User: The target is a bacterial DUF86 domain-containing protein.

Target sequence: MKKIPINQEVIFSRMREIEKNIDKLTIFKGISLENFKKGENYAIGEHYLRRALEAVFDIGTHIGSRFPGERLSTYKDVALFLGKEGIVPQNFAKEKLLKMAGYRNRLVHFYAEVSVNELYEIIQNRLEDFTEFLQYLKLFLTDKDVGY

Starting nanobody, numbered sequentially like the target: DVQLVESGGGLVQPGGSLRLSCAASGFTFSDYTMGWFRQAPGKEREFIGAIFAITGLPYYAISERGRFTISRDNSKNTLYLQMNSLRPEDTAVYYCAANHLLRVFMDREEYIDYWGQGTLVTVSS

In silico complex, binder last:
């Protein structure tokens, strides 16, 4: 049986939140690193990236809670679960979601940070990873075998 | 100057097939999720399905699964809708739609960046 008892509207709401946070980050696409280092750009970028990553893993945890016997205690577990269950392709999970889990862990822990250079790199080159995740989720959630 | 131009509409008998095309210009086609809507006489415009820019995978409104196939050819900047087993209730104006890849939800009109002019499909009796 492939029908999974998931409240799709709750997840769609979190997906729209990801879109909004990523959209805010696009204001920094194409600016130089020197300009990104000015003013409050790091704080603004970090804020929206953190919220987008939080929403990714909130969605993954919610979906995982609906699978009998799944025990997802880390963001890494959530990423690997999504690939294992075919919610996203295995290679996307291993190559991109695991990186996102790493960023999320560093942003949560007070002793670990994402440097301004690394944040800039993520904003310039990795925002489409979030969009790709959303596209796989939309496909999964619109499968007639998913939902109540 | 963005343009979406649908073609391939016409009169077809029940049970028949049609392939619609949408030629796009004025934007980088591969940066856009493309989709199809239709509007039957006296009804609201309804979502048929879309095909994502990044993954290249299609998704459909639940009511349309099994008879319609969406595809795209980025080398020709063209979106396609293959319609099979047509019924009189499929009679409608069919619209091409485009949304930037950063927006995942195409199934609501208010989210659409660009619209085509529409092509009429009439399924007789």
């Amino acid at each position: 049986m492939k029908k999974i008892p998931i409240n799709q509207e709750v997840i769609f709401s979190r997906m729209r939140e990801i879109e909004k946070n990523i959209d805010k980050l696009t204001i920094f696409k194409g600016i130089s690193l020197e300009n990104f280092k000015k003013g409050e750009n790091y704080a603004i970028g970090e804020h929206y990236l953190r919220r987008a990553l939080e929403a990714v893993f909130d969605i993954g945890t919610h979906i995982g809670s609906r699978f009998p016997g799944e025990r997802l205690s880390t963001y890494k577990d959530v990423a690997l679960f999504l690939g294992k269950e075919g919610i996203v392709p295995q290679n996307f999970a291993k190559e991109k979601l695991l990186k996102m889990a790493g960023y999320r862990n560093r942003l949560v822990h007070f002793y670990a940070e994402v440097s301004v250079n690394e944040l800039y790199e993520i904003i310039q080159n990795r925002l489409e990873d979030f969009t790709e995740f959303l596209q796989y989720l939309k496909l999964f959630l619109t499968d007639k075998d998913v939902g109540y | 100057d963005v343009q979406l131009v649908e073609s391939g509409g016409g009169l077809v008998q029940p049970g028949g097939s049609l392939r619609l095309s949408c030629a796009a210009s004025g934007f980088t086609f591969s940066d856009y999720t493309m989709g199809w809507f239709r509007q039957a006489p006296g009804k609201e415009r309804e979502f048929i399905g879309a095909i994502f820019a990044i993954t290249g995978l299609p998704y459909y409104a639940i009511s349309e699964r099994g008879r319609f196939t969406i595809s795209r050819d980025n080398s020709k900047n063209t979106l396609y809708l293959q319609m099979n087993s047509l019924r009189p209730e499929d009679t409608a104006v069919y619209y091409c739609a485009a949304n930037h890849l950063l927006r995942v939800f195409m199934d609501r009109e208010e989210y659409i960046d660009y619209w085509g002019q529409g092509t009429l499909v009439t399924v007789s009796s």

Advisor: Every structure and effect described here is a computed prediction, not a measurement.

User: Suppose someone swaps in p.Thr33Leu, where the binder's CDR1 threonine grazes target Gln135. Is that an upgrade for binding?

Advisor: No, a predicted downgrade, with no reliable placement on the target. Leucine may be too bulky here. The starting design remains the reference, our best so far.

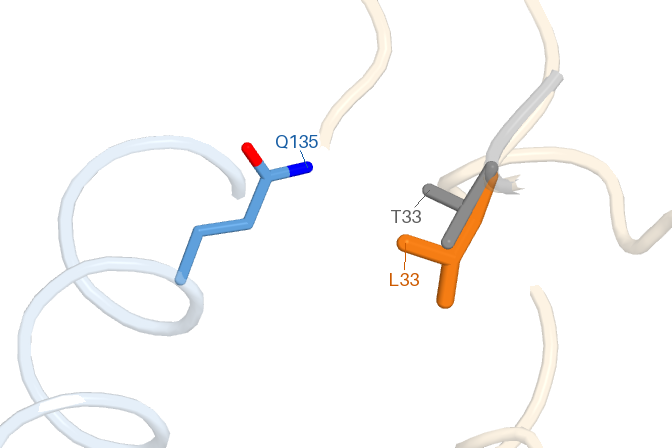
Here p.Thr33Leu is overlaid on the reference pose, with the old side chain gray, the new one orange and target Gln135 blue. Here and below, any dashes link polar atoms that lie close in one sampled model; some don't hold up in repeat predictions, and the text doesn't count them.

User: Binder Ile112 in CDR3 makes no lasting target contact. What does p.Ile112Ala do to affinity?

Advisor: It lowers predicted affinity sharply and leaves the pose uncertain. Contacts don't explain this; perhaps isoleucine supports the loop in this design.

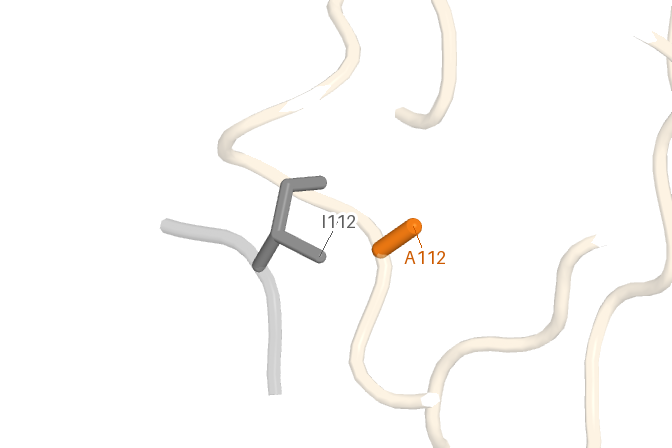
The p.Ile112Ala site is shown, with no target residue nearby.

User: I'm worried p.Thr55Val, p.Tyr59Thr and p.Val104Met together might wreck binding. In CDR2, Thr55 hydrogen-bonds to target Gln135 and touches Tyr136, while Tyr59 meets target Lys138. CDR3's Val104 touches target Leu134 and Lys138, its backbone bonding to Glu19. Should I be?

Advisor: Yes, binding is predicted to worsen greatly, and no convincing complex emerges. Losing Thr55's hydroxyl could contribute, but the effects can't be separated.

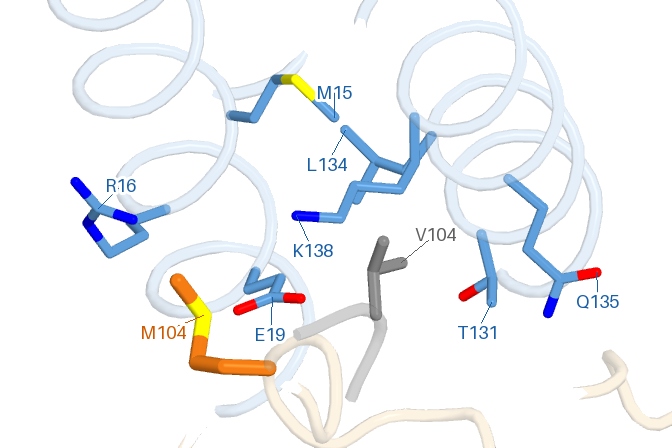
An overlay on the reference pose shows p.Val104Met near target Glu19, Leu134 and Lys138.

User: CDR2's Phe52 rests against target Gln135, Lys138 and Leu139. True or false: p.Phe52Tyr, with p.Thr55Ile and p.Val104Gln at the sites just described, costs some binding.

Advisor: True, much predicted binding is lost, along with any dependable pose. Two nonpolar contacts gain polar groups and a hydrogen-bonding hydroxyl disappears; any of these might hurt.

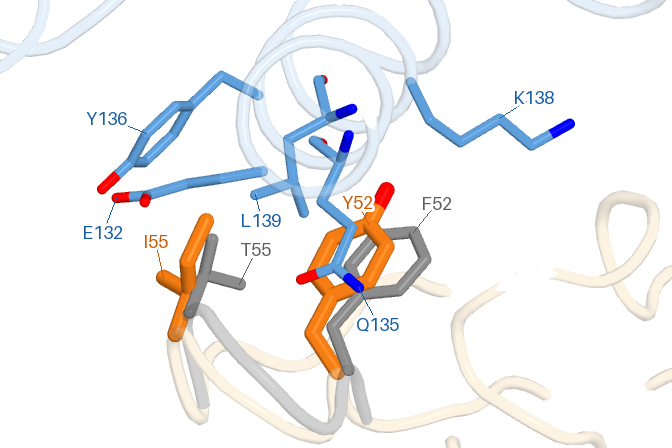
The reference pose carries p.Thr55Ile and p.Phe52Tyr beside target Gln135, Tyr136, Lys138 and Leu139.

User: What happens if we go with p.Asn99Gly, p.Leu101Gly and p.Ile112Val? Of these CDR3 residues, only Leu101 steadily touches the target, at Glu128.

Advisor: Modelled binding gets much weaker, and the placement is unresolved. Two new glycines may leave the loop too flexible.

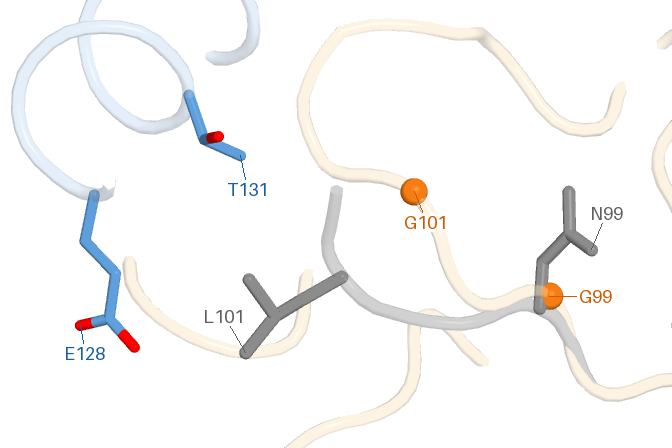
Here p.Leu101Gly and p.Asn99Gly are overlaid on the reference pose, with target Glu128 and Thr131.

User: Claim: p.Phe52Gly, removing the ring beside target Gln135, Lys138 and Leu139, makes a better binder than the reference. Agree or disagree?

Advisor: Disagree; it is predicted to bind far worse, without a trustworthy pose. This lone mutation suggests the ring's packing matters, though glycine could also loosen CDR2.

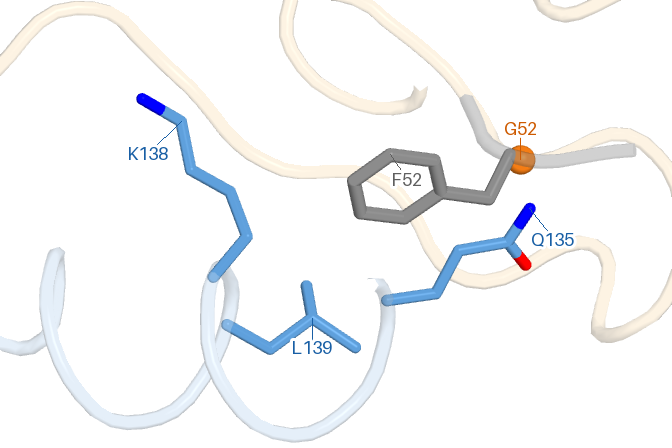
Target Gln135, Lys138 and Leu139 surround p.Phe52Gly, overlaid on the reference pose.

User: Suppose we swap in p.Leu102Val and p.Phe105Gln in CDR3. Leu102 skims target Glu19, Ile22, Thr26 and Thr131; Phe105 nestles against target Phe12, Met15, Arg16, Glu19 and Lys138. An upgrade?

Advisor: No, a large predicted downgrade, with no clear binding arrangement. Glutamine probably covers that partly hydrophobic patch poorly, although valine may share the blame.

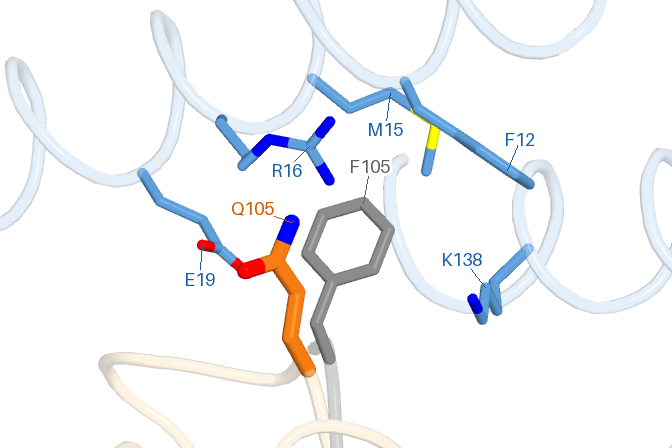
On the reference pose, p.Phe105Gln appears with target Phe12, Met15, Arg16, Glu19 and Lys138.

User: What do p.Leu101Tyr and p.Phe105Tyr do to affinity? The old side chains meet target Glu128 and the Phe12 patch, respectively.

Advisor: They lower it greatly in the prediction, and no credible pose remains. Extra bulk at 101 or a buried hydroxyl at 105 could be responsible.

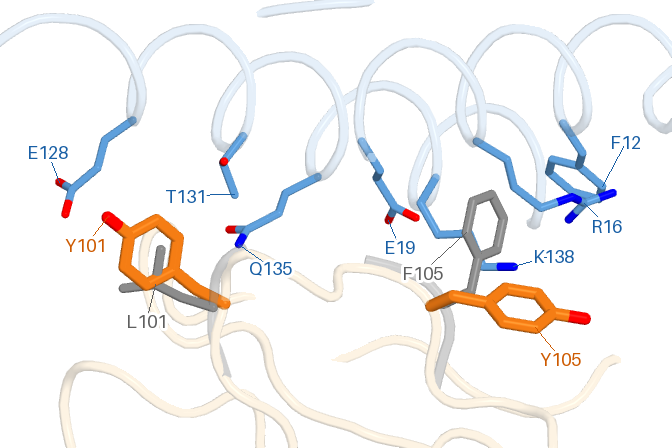
The reference pose is overlaid with p.Phe105Tyr and p.Leu101Tyr near target Phe12, Arg16 and Glu128.

User: I'm worried about combining p.Asp31Arg in CDR1, p.Pro58Arg in CDR2 and p.Asn99Gln. Pro58 brushes target Leu139, and the others lack steady contacts. Should I be?

Advisor: No, predicted binding is greatly enhanced, and this becomes the reference. Arg31 forms a salt bridge with target Glu128, Arg58 still only brushes Leu139, and Gln99 has no steady partner. Binder Leu57 gains target Tyr136, while Phe52 and Ile54 lose packing against target Leu139 and Gln135, respectively. Offering a positive charge to Glu128 plausibly helps, but that mutation isn't isolated.

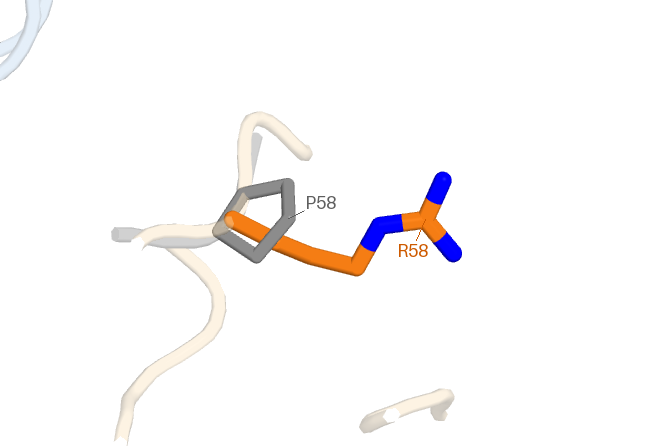
The p.Pro58Arg site is shown, with no target residue close enough to draw.

User: True or false: p.Arg31Thr with p.Leu101Arg costs binding. Arg31 pairs with target Glu128, and Leu101 leans on that same glutamate.

Advisor: True, predicted binding drops. Thr31 loses the contact, while Arg101 packs and forms a salt bridge with Glu128. Moving the charge to 101 apparently doesn't replace the arginine and leucine combination.

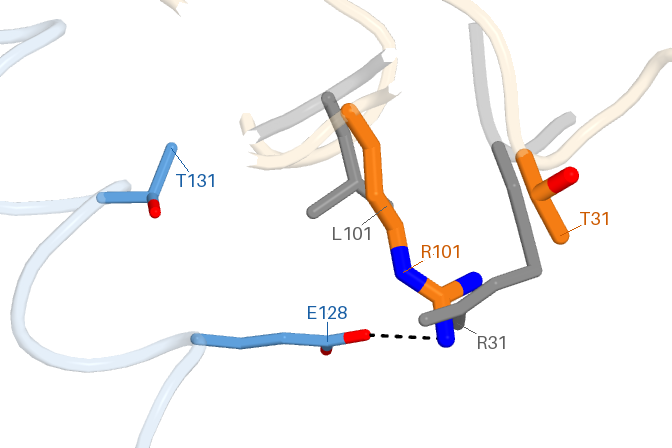
Target Glu128 and Thr131 are drawn with p.Leu101Arg and p.Arg31Thr.

User: What happens with p.Ile54Asn? This CDR2 isoleucine lies against target Glu128, Thr131 and Glu132.

Advisor: Binding is expected to weaken. Asn54 hydrogen-bonds to target Gln135, but binder Thr55 loses its backbone bond there and its packing against Gln135 and Tyr136. The new polar contact seems a poor trade for the old fit.

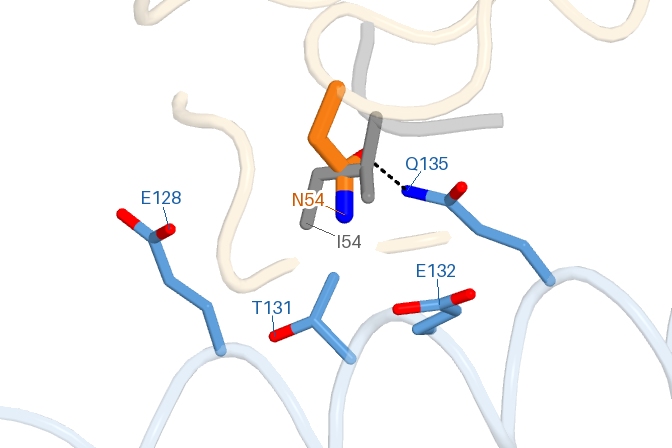
Here p.Ile54Asn appears among target Glu128, Thr131, Glu132 and Gln135.

User: Claim: p.Leu102Phe beats the reference, whose leucine only skims target Glu19, Ile22, Thr26 and Thr131. Agree or disagree?

Advisor: Agree, it is predicted to bind better and becomes the reference. Phe102 settles against target Ile22, Thr26, Leu127 and Glu128. The larger ring likely fills space between helices that leucine hardly reaches.

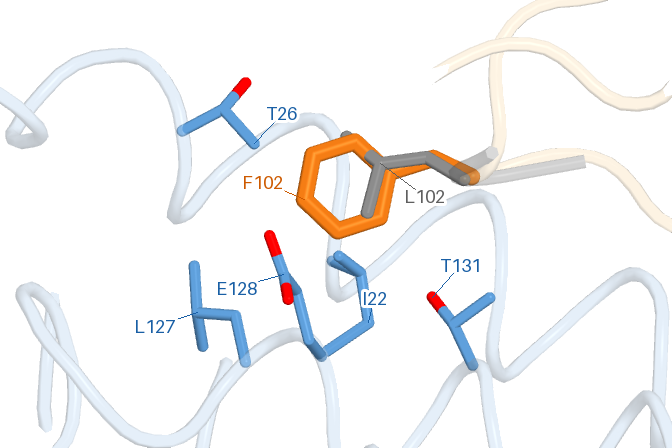
Target Ile22, Thr26, Leu127 and Glu128 frame p.Leu102Phe.

User: Suppose we try p.Leu101Arg and p.Phe102Leu. Leu101 now touches target Glu128 and Thr131, and Phe102 has the contacts just described. An upgrade?

Advisor: No, a predicted downgrade. Arg101 takes over the salt bridge to target Glu128 from binder Arg31. Leu102 makes a backbone hydrogen bond to target Thr131 but gives up Ile22, Thr26 and Leu127. The design probably sacrifices packing merely to relocate a bridge.

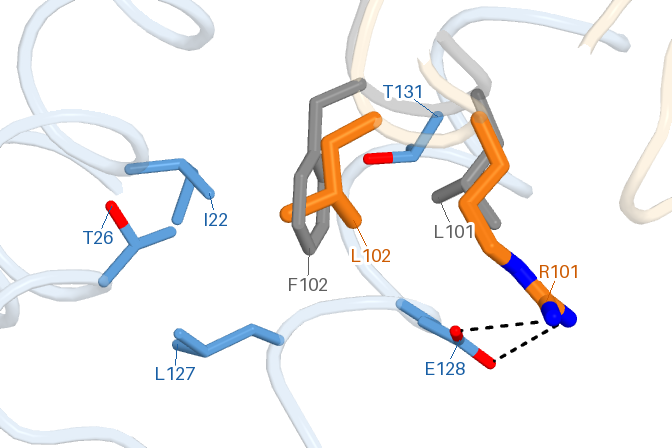
Both p.Phe102Leu and p.Leu101Arg appear with target Ile22, Thr26, Leu127, Glu128 and Thr131.

User: What do p.Phe52Asp, p.Ala53Phe and p.Leu57Phe in CDR2 do to affinity? Phe52 contacts target Gln135 and Lys138, Ala53 grazes target Gln135, and Leu57 meets target Tyr136 and Leu139.

Advisor: They lower computed affinity steeply, leaving no reliable pose. Losing the ring at 52 fits the glycine result, though the added rings could also crowd the loop.

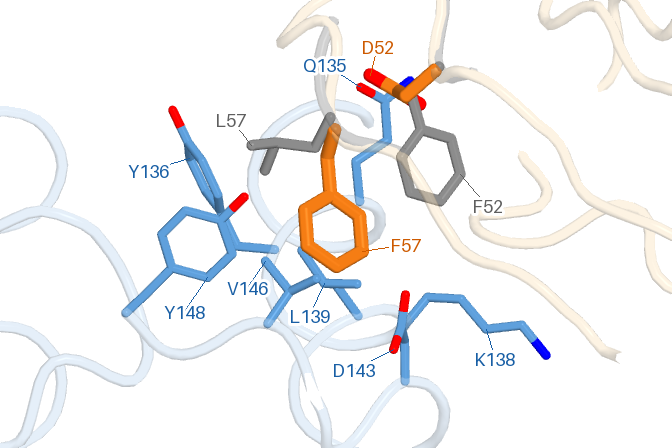
An overlay on the reference pose shows p.Leu57Phe and p.Phe52Asp near target Gln135, Tyr136, Lys138 and Leu139.

User: Should I worry about p.Arg31Tyr, p.Phe52Asp and p.Ile54Leu? The old residues supply, respectively, the bridge to target Glu128, packing against Gln135 and Lys138, and packing around Thr131.

Advisor: Yes, binding is predicted to worsen severely, and the complex is uncertain. Removing both a salt bridge and an aromatic contact is a plausible cause; leucine's share is unknown.

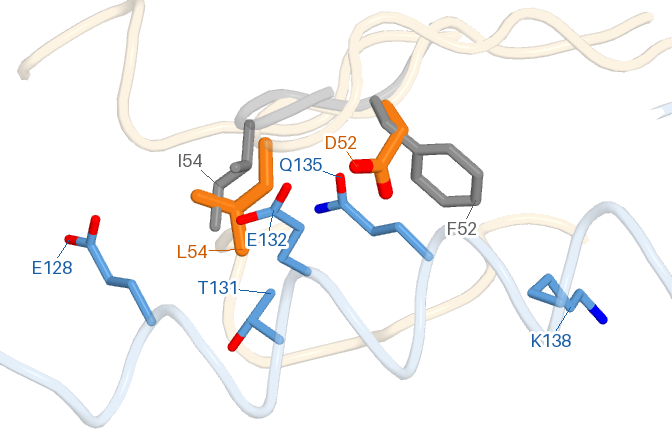
Laid onto the reference pose, p.Ile54Leu and p.Phe52Asp appear with target Glu128, Thr131, Gln135 and Lys138.

User: True or false: p.Phe102Arg, replacing the ring against target Ile22, Thr26, Leu127 and Glu128, costs binding.

Advisor: False; predicted binding is about the same. Arg102 keeps contact with target Thr26 and forms a salt bridge with Asp23, which may offset the lost packing. The reference keeps Phe102.

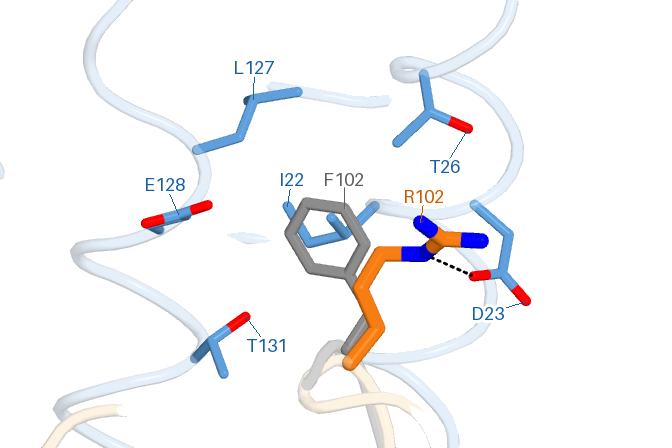
Here p.Phe102Arg is shown with target Ile22, Asp23, Thr26 and Leu127.

User: What happens with p.Ile54Val and p.Val104Leu? Ile54 touches target Glu128, Thr131 and Glu132; Val104 touches target Leu134 and Gln135, its backbone bonding to Glu19.

Advisor: Predicted binding gets much weaker. Val54 loses target Glu128. Leu104 adds target Met15 and Lys138, but binder Phe105 loses target Met15 and Glu19, and binder Arg103 loses its bridge to target Asp23. The bigger side chain may displace its neighbors, though shortening 54 could matter too.

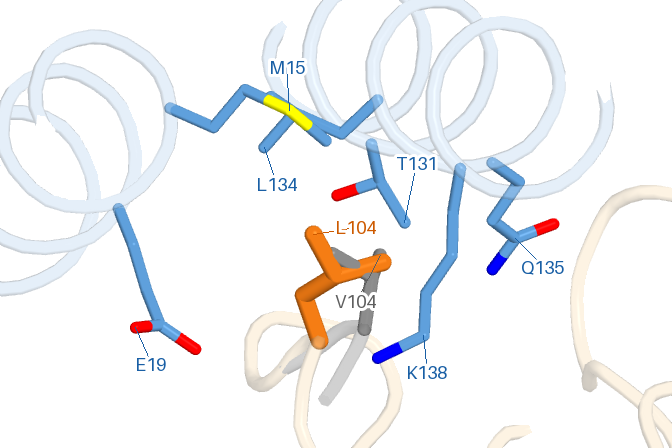
Target Met15, Glu19, Leu134, Gln135 and Lys138 surround p.Val104Leu.

User: Claim: p.Arg58Pro with p.Ile112Ala beats the reference. Arg58 just brushes target Leu139, and Ile112 has no steady contact. Agree or disagree?

Advisor: Agree, it is predicted to bind better and becomes the reference. Neither position changes its contacts, though binder Ile54 regains target Gln135 and binder Leu57 loses target Tyr136. Restoring proline may brace CDR2, but the cause is unclear. Since p.Ile112Ala alone badly hurts the starting design, its effect may depend on context.

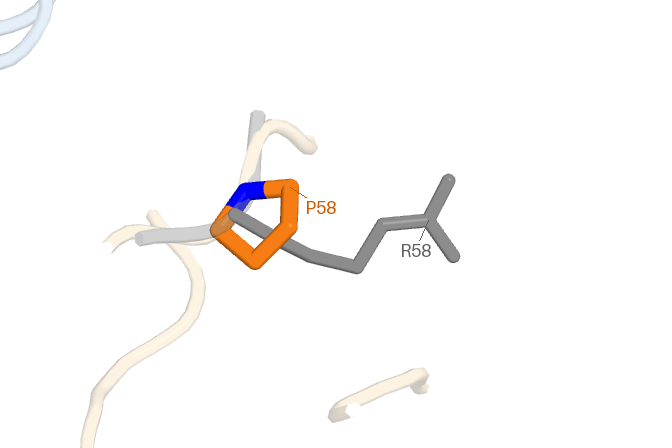
The p.Arg58Pro site appears without any target residue close enough to draw.

User: Which design is best overall?

Advisor: This last one, predicted to bind far better than the start. It carries p.Asp31Arg, p.Asn99Gln, p.Leu102Phe and p.Ile112Ala.

Final sequence: DVQLVESGGGLVQPGGSLRLSCAASGFTFSRYTMGWFRQAPGKEREFIGAIFAITGLPYYAISERGRFTISRDNSKNTLYLQMNSLRPEDTAVYYCAAQHLFRVFMDREEYADYWGQGTLVTVSS

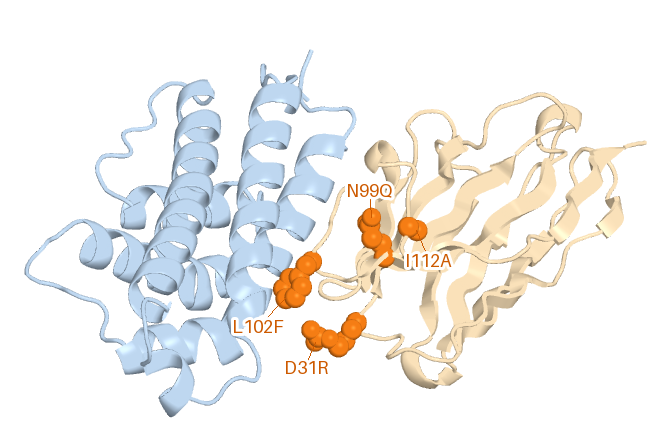
The final complex shows the target in pale blue and the binder in pale orange, with side chains that differ from the start as orange spheres.

User: What does this target want from a binder?

Advisor: The predictions favor close nonpolar packing across its helices, supported by complementary charges. In CDR2, that means aromatic Phe52, nonpolar Ile54 and hydrogen-bonding Thr55 around target Gln135. In CDR3, they favor Leu101, compact Val104, Phe105 against target Phe12 and Met15, and Phe102 against target Ile22 and Leu127. Arginine at 102 does about as well, reaching target Asp23.

Binder Arg31, Arg103 and Arg108 pair with target Glu128, Asp23 and Glu9, while binder Asp107 and Glu109 pair with target Lys138 and Arg16, although none of these bridges is tested alone.

The predictions disfavor leucine at binder position 33, removing the ring at 52, and asparagine at 54. Less certainly, because the mutations come in groups, they argue against enlarging 104, making 105 polar, adding glycines to CDR3, or moving the positive charge from 31 to 101.